Engineer: A glutamate sits beside a leucine on a helical face of our target, the YdfA protein from Enterobacterales. The binder is a nanobody, and both chains are numbered sequentially, without an antibody scheme.

Target: MDEKEVNFSLSYEQLTRIAEERIRECNLDKNGYLYGRELEKASALLLFWHRLAISGYTRVTGNERVEADLARLKALIVGKEV

Starting nanobody: QWQLVESGGGLVQAGGSLRLSCTASGFTSSNYVMGWYRQTAGNEREWVAFIFFKEFTVYADSVKGRFTISRDNAKNTVYLQMNSLKPEDTAVYYCAAFVVTGGGDHDYWGQGTPVTVSS

The predicted pose of the binder on its target:
Amino acid sequence: MDEKEVNFSLSYEQLTRIAEERIRECNLDKNGYLYGRELEKASALLLFWHRLAISGYTRVTGNERVEADLARLKALIVGKEV
Amino acid sequence: QWQLVESGGGLVQAGGSLRLSCTASGFTSSNYVMGWYRQTAGNEREWVAFIFFKEFTVYADSVKGRFTISRDNAKNTVYLQMNSLKPEDTAVYYCAAFVVTGGGDHDYWGQGTPVTVSS
Repeated sequence: MDEKEVNFSLSYEQLTRIAEERIRECNLDKNGYLYGRELEKASALLLFWHRLAISGYTRVTGNERVEADLARLKALIVGKEV
Repeated sequence: QWQLVESGGGLVQAGGSLRLSCTASGFTSSNYVMGWYRQTAGNEREWVAFIFFKEFTVYADSVKGRFTISRDNAKNTVYLQMNSLKPEDTAVYYCAAFVVTGGGDHDYWGQGTPVTVSS
């Protein structure tokens, strides 16, 4: 019985939506006592999403879509500081 | 194994400036979350500033506009430039690093560096 690599697919949009949903589940109320811990969770989700996005998005120069979504997701985490 | 070493704390008069440094060793990636926390006696540690991948930063409201966090990834060093210091900034400042791996989340802390701001 042969065991082969299991391939599956997510569209970039599905991946990004899943990441966004998980980030929005973090309690990022800056007045909250747990803000630092929730920020760490959101930051880790953003980092993981970004690593997956650049791994699957193979364009050589600037991934304009990825950079735009990075800025948008970052704004969900820390607010509009741009 | 991850080790964090802080430096730069000390005694300073109100209105003065200090620059804290935190050097990480044992890290294999420059894309981890680092930040600064501070703690006064009898209280929980409170967050001060974070820097994460792509040099994104966030600050506690109490320090925004006065403190600046930055990172030199080539040296695995994070800096906290503290300007316009106030007596309420007196605390032990801790560097922290947060690493997410397939084996779980890991929090690493330095030993702390005392900062005293006199009026």

Analyst: That glutamate is target E40, and binder F98 rests against it. Binder F50, F52, F53, F56 and V58, all in CDR2, cover a largely nonpolar surface including target L39, L46, L47, L70 and V78. Every structure and binding effect here is computed, and none is a laboratory measurement.

Engineer: Call the best design so far the parent. If we mutate K to F at position 54, does binding suffer?

Analyst: No, it is predicted to hold about steady. The lysine only grazes target L70, while the ring lies against both H50 and L70. That extra contact brings no clear benefit, so the parent stays.

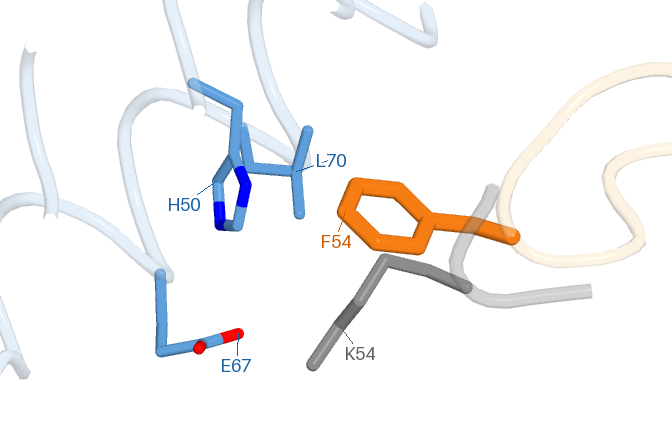
K to F at position 54, with the old side chain gray, the new one orange, and target H50, E67 and L70 blue. In every panel, a dashed line is a polar contact in that particular model; a bond that most other predictions lack is treated as absent in the text.

Engineer: How would you classify F to W at position 50, F to L at 53 and K to R at 54?

Analyst: Predicted binding decreases. In the parent, F50 covers target G36 and L39, and F53 reaches L46, L47, H50 and L70. The variant has no reliable placement. Resizing both rings may spoil the fit, but no single mutation can be blamed.

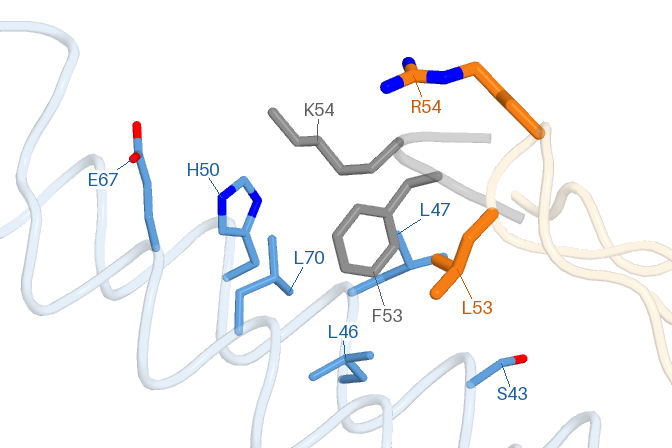
F to L at position 53 and K to R at 54, with target L46, L47, H50 and L70.

Engineer: Is it harmful or helpful to combine F to I at position 50, K to V at 54 and V to L at 58?

Analyst: Harmful, by prediction. The parent's F50 lies over target G36 and L39, and its V58 meets Y35 and V78. The replacements are all hydrophobic, yet the variant's binding geometry is uncertain, which suggests that shape matters too.

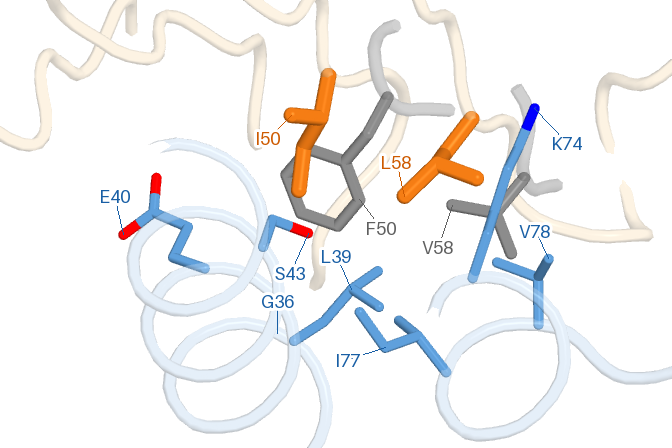
V to L at position 58 and F to I at 50, with target G36, L39 and V78.

Engineer: Would binding suffer with S to G at position 30, K to F at 54 and D to L at 105?

Analyst: No, it is predicted to improve, and this variant becomes the parent. Binder D105 has no stable contact, whereas L105 lies against target R37, E40 and K41. Leucine may suit the hydrocarbon stems of those charged side chains. Binder F54 meets target H50 and L70, and position 30 stays uninvolved. The backbones of binder V33 and V100 also gain hydrogen bonds to E40. Since F54 alone changes little, the gain seems to need at least one of its companions.

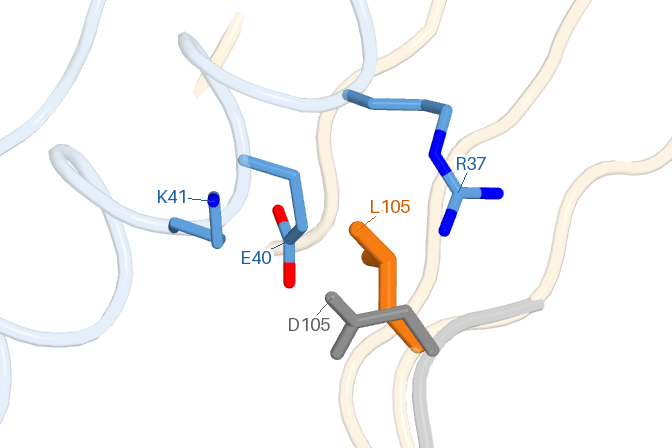
D to L at position 105, with target R37, E40 and K41 and the old binder overlaid on the new pose.

Engineer: Classify Y to R at position 32, F to Q at 50, F to I at 53 and V to F at 58.

Analyst: Predicted binding decreases sharply, with no dependable pose. The parent's Y32 only brushes target E40, but its F50 covers Y35, G36 and L39, its F53 covers S43, L46 and L47, and its V58 meets Y35 and V78. Disturbing so much packing at once is a plausible cause.

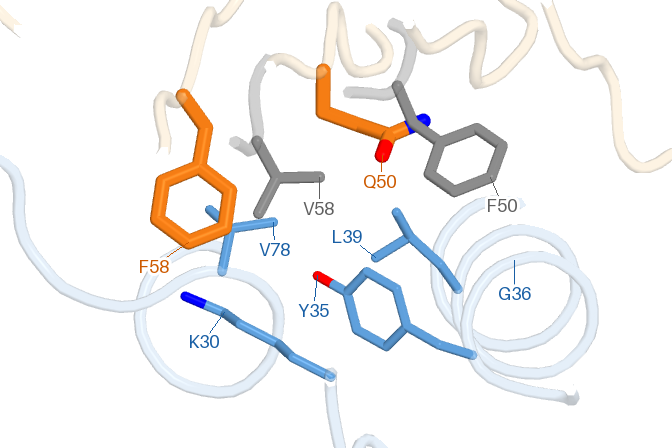
V to F at position 58 and F to Q at 50, with target Y35, G36, L39 and V78.

Engineer: Are F to Q at position 52, F to Q at 53 and F to N at 98 harmful or helpful?

Analyst: Very harmful, the predictions say. Binder F52 touches target L39, S43 and V78, F53 reaches L46 and L47, and F98 spans G36, R37 and E40. Polar amides probably replace that broad nonpolar cover poorly, though the variant cannot be placed well enough to show it.

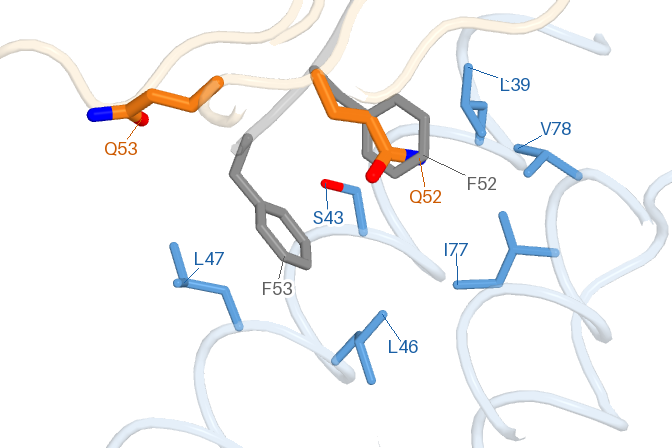
F to Q at positions 52 and 53, overlaid on the earlier pose, with target L39, S43, L46, L47 and V78.

Engineer: Take N to Y at position 31, F to Y at 52, F to E at 56 and T to N at 57. Does binding suffer?

Analyst: Yes, modelled binding suffers badly, and no trustworthy pose emerges. In the parent, N31 touches target L47, F52 sits against L39, S43 and V78, F56 leans on K74, and T57 skims V78. Glutamate could in principle pair with K74, but burying new polar groups here may cost more than it returns.

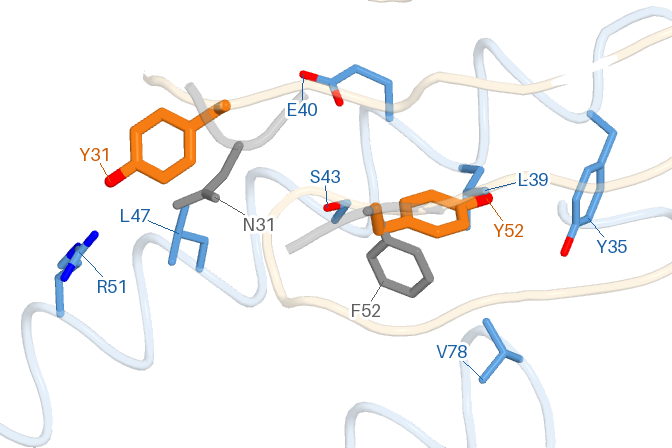
F to Y at position 52 and N to Y at 31, overlaid on the earlier pose, with target L39, S43, L47 and V78.

Engineer: Is binding increased, decreased or unchanged by F to I at position 50, V to K at 99 and L to Q at 105?

Analyst: Decreased, as predicted here. The variant gives up the ring over target G36 and the leucine along R37, E40 and K41, and adds a charge where binder V99 hardly reaches E40. Its own contacts are uncertain, so lost packing is only a likely explanation.

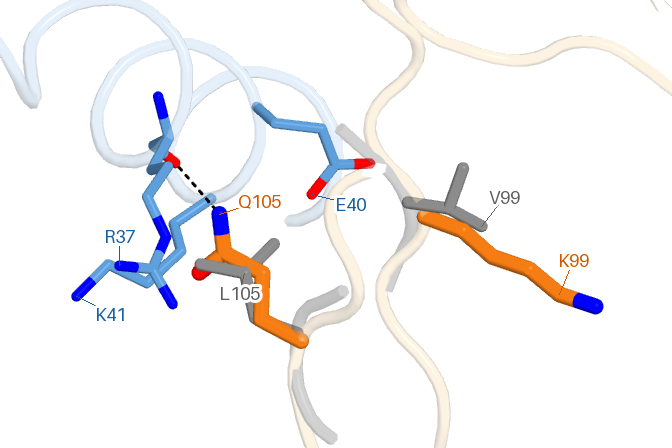
L to Q at position 105 and V to K at 99, with target R37, E40 and K41.

Engineer: Is F to H at position 98 harmful or helpful?

Analyst: Helpful, according to the prediction, so H98 is carried forward. Phenylalanine touches target G36, R37 and E40, while histidine keeps only G36. Binder N31 gains target A44 and binder Y37 gains G32, but binder V33 loses its hydrogen bond to E40 and W47 leaves K30. These mixed changes don't clearly explain the gain.

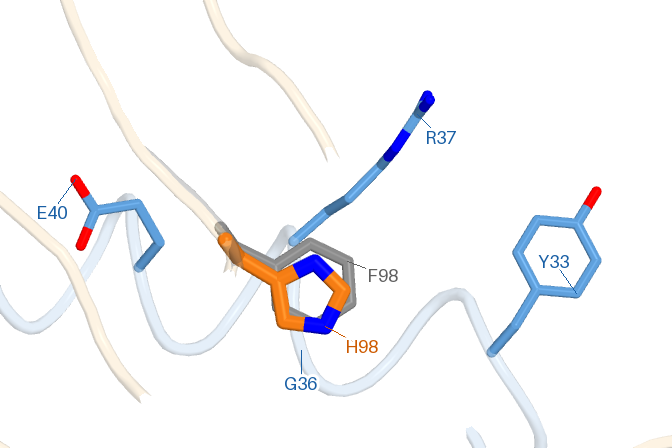
F to H at position 98, with target Y33, G36, R37 and E40.

Engineer: If we mutate F to L at position 56, does binding suffer?

Analyst: Yes, predicted binding falls steeply. The ring touches target L70 and K74, whereas leucine touches K74 and V78. Binder W47 regains target K30, but binder V33 loses L39, and binder Y37 loses its hydrogen bond to the backbone of target Y33. In this parent, the ring may help seat the wider interface.

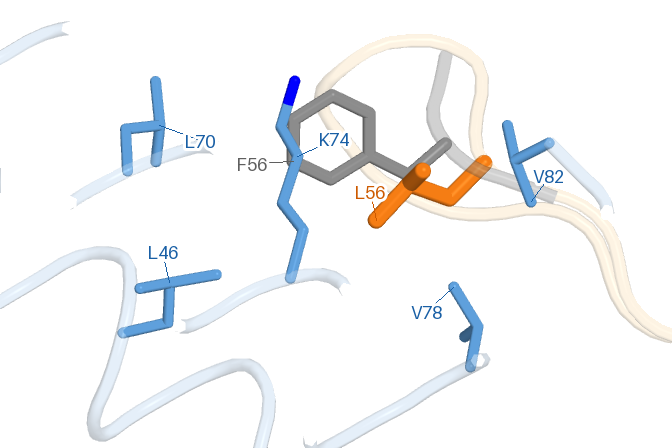
F to L at position 56, with target L70, K74 and V78.

Engineer: How do you classify F to L at position 56, H to F at 98 and V to T at 100?

Analyst: Expected binding decreases. Binder F98 recovers target R37 and E40, and T100 adds a side-chain hydrogen bond to E40 beside the existing backbone bond. However, L56 touches V78 instead of L70 and K74, and binder F54 loses target H50. The CDR2 losses may outweigh the CDR3 gains.

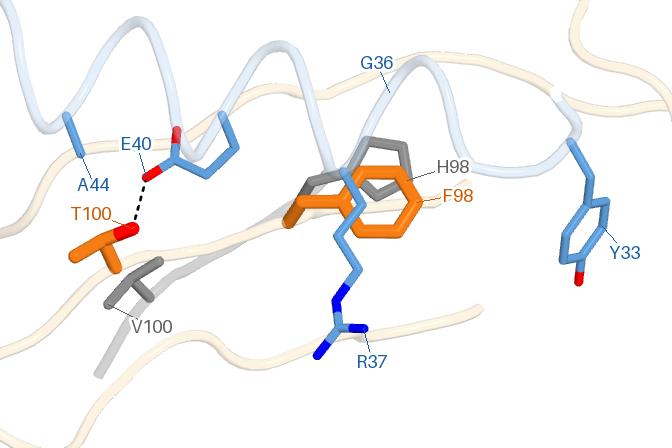
H to F at position 98 and V to T at 100, with target G36, R37, E40 and A44.

Engineer: Harmful or helpful: Y to R at position 32, F to Y at 50 and F to L at 52?

Analyst: Strongly harmful, as modelled. Binder position 32 still only grazes target E40, and Y50 keeps the phenylalanine's partners. Binder L52 retains target S43 and V78 but loses L39, and binder Y37 loses its bond to the Y33 backbone. A poorly accommodated hydroxyl or looser packing could be responsible.

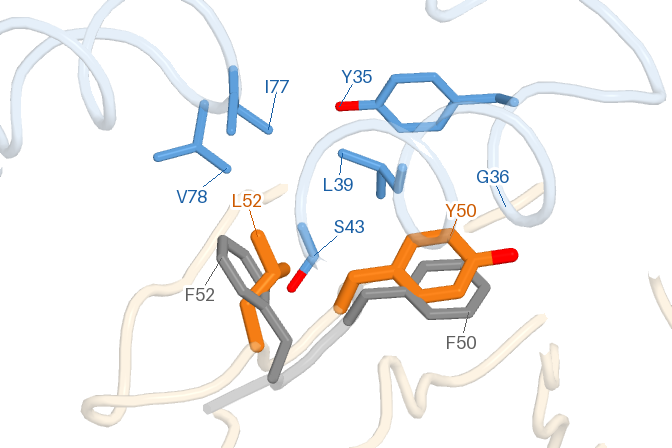
F to L at position 52 and F to Y at 50, with target Y35, G36, L39, S43 and V78.

Engineer: Would binding suffer from Y to R at position 32, V to Y at 33, F to V at 50 and F to I at 56?

Analyst: Yes, a large loss is predicted, with no credible placement. The parent's V33 fits against target L39 and E40, where tyrosine may be too bulky. The rings covering target G36 and L70 also go, so several causes are possible.

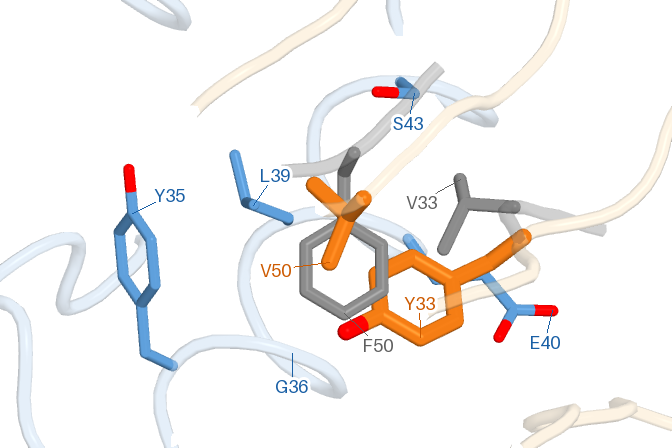
V to Y at position 33 and F to V at 50, with target Y35, G36, L39 and E40.

Engineer: Classify F to L at position 52, F to P at 53, F to L at 56 and H to F at 98.

Analyst: Predicted binding increases, making this the parent. Binder L52 keeps target L39 but drops S43 and V78, P53 keeps S43 and L47 but drops L46, and L56 trades L70 for V78 while holding K74. Binder F98 again spans G36, R37 and E40, and the V33 backbone bonds to E40 once more. Both leucines appear in earlier losing variants, so context evidently matters. Proline restricts the backbone and may shape the loop to suit them, but no variant isolates it.

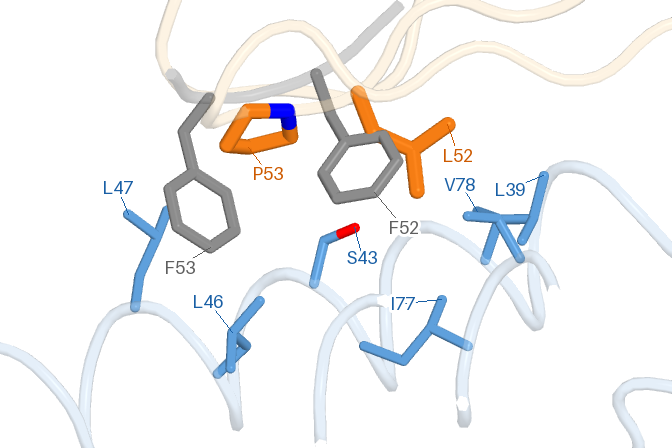
F to L at position 52 and F to P at 53, with target L39, S43, L46, L47 and V78.

Engineer: Do P to T at position 53, V to Y at 58 and F to Y at 98 harm or help?

Analyst: They greatly harm predicted binding and leave the pose unresolved. The variant removes the proline against target S43 and L47, enlarges the residue against V78, and adds a hydroxyl to the ring over G36, R37 and E40. A looser loop or crowding could explain it.

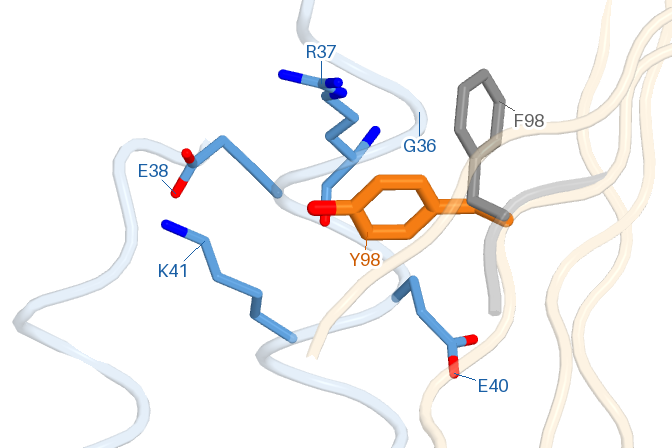
F to Y at position 98, overlaid on the earlier pose, with target G36, R37 and E40.

Engineer: With F to D at position 98, does binding suffer?

Analyst: Yes, severely in the prediction. Aspartate gives up the ring's contact with target G36 and R37 and puts a negative charge close to E40. Binder Y32 also loses its packing against E40. Repulsion probably contributes, since histidine also sheds contacts here yet is favored in an earlier parent.

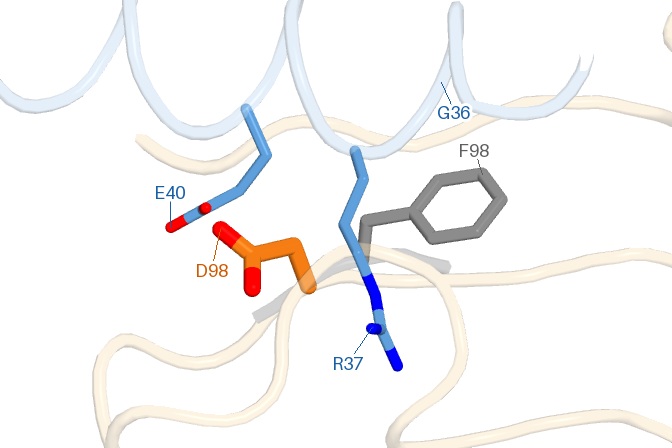
F to D at position 98, with target G36, R37 and E40.

Engineer: Is binding increased, decreased or unchanged by Y to H at position 32, V to T at 100 and G to R at 104?

Analyst: Increased, by prediction, and all three are carried forward. Binder H32 and T100 keep their predecessors' contacts with target E40 and add side-chain hydrogen bonds to it. Position 104 has no stable contact before or after. Donors around the carboxylate plausibly explain the gain, though the mutations aren't separated, and T100 also occurs in a losing variant.

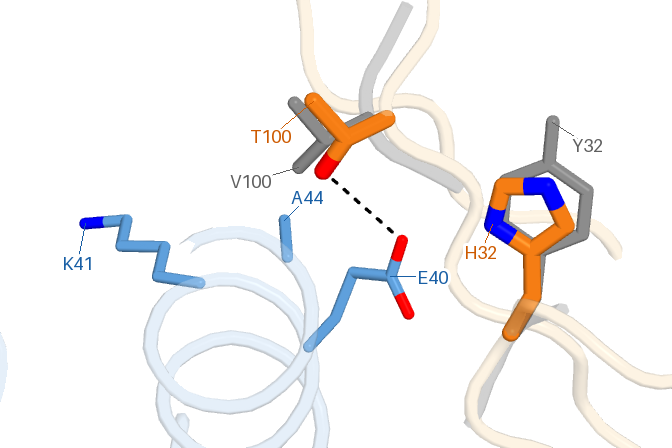
V to T at position 100 and Y to H at 32, with target E40, K41 and A44.

Engineer: Is F to R at position 98 harmful or helpful?

Analyst: Very harmful to computed binding. Arginine touches target G36, R37 and E40 as the ring does, but forms no salt bridge with E40. Meanwhile binder H32 and T100 lose their packing against E40, and L105 loses K41. The long, charged side chain may unsettle its neighbors.

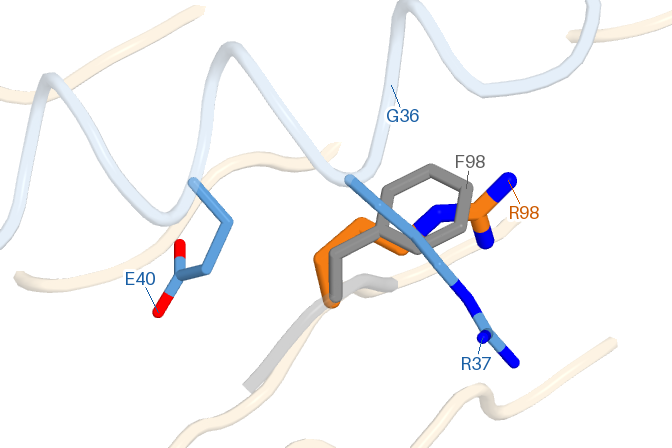
F to R at position 98, with target G36, R37 and E40.

Engineer: Which design comes out best overall?

Analyst: The parent that gains H32, T100 and R104, which is predicted to bind far better than the start. It also carries G30, L52, P53, F54, L56 and L105, with the original F98 restored.

Its sequence is: QWQLVESGGGLVQAGGSLRLSCTASGFTSGNHVMGWYRQTAGNEREWVAFILPFELTVYADSVKGRFTISRDNAKNTVYLQMNSLKPEDTAVYYCAAFVTTGGRLHDYWGQGTPVTVSS

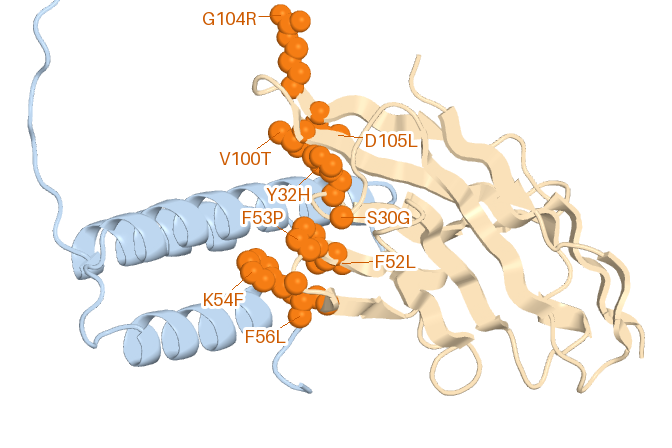
The final complex, with the target pale blue, the binder pale orange, and side chains that differ from the start as orange spheres.

Engineer: So what does this target want from a binder?

Analyst: The predictions favor hydrogen bonds to target E40, here from binder H32, T100 and the V33 backbone, with nonpolar packing alongside. Binder L105 lies along target R37, E40 and K41, and D107 forms a salt bridge with R37. Position 98 suits phenylalanine or, in one setting, histidine.

They also favor hydrophobic cover from CDR2: F50 over target Y35, G36 and L39, F54 against L46, L47, H50, L70 and K74, and a compact V58 beside Y35 and V78. Smaller nonpolar residues at binder positions 52, 53 and 56 work as a set, together with F98.

They disfavor aspartate or arginine at 98, leucine at 56 on its own, and combinations that put polar side chains on the hydrophobic face. Every variant replacing binder F50 or V58 also fares worse, though always with other mutations present.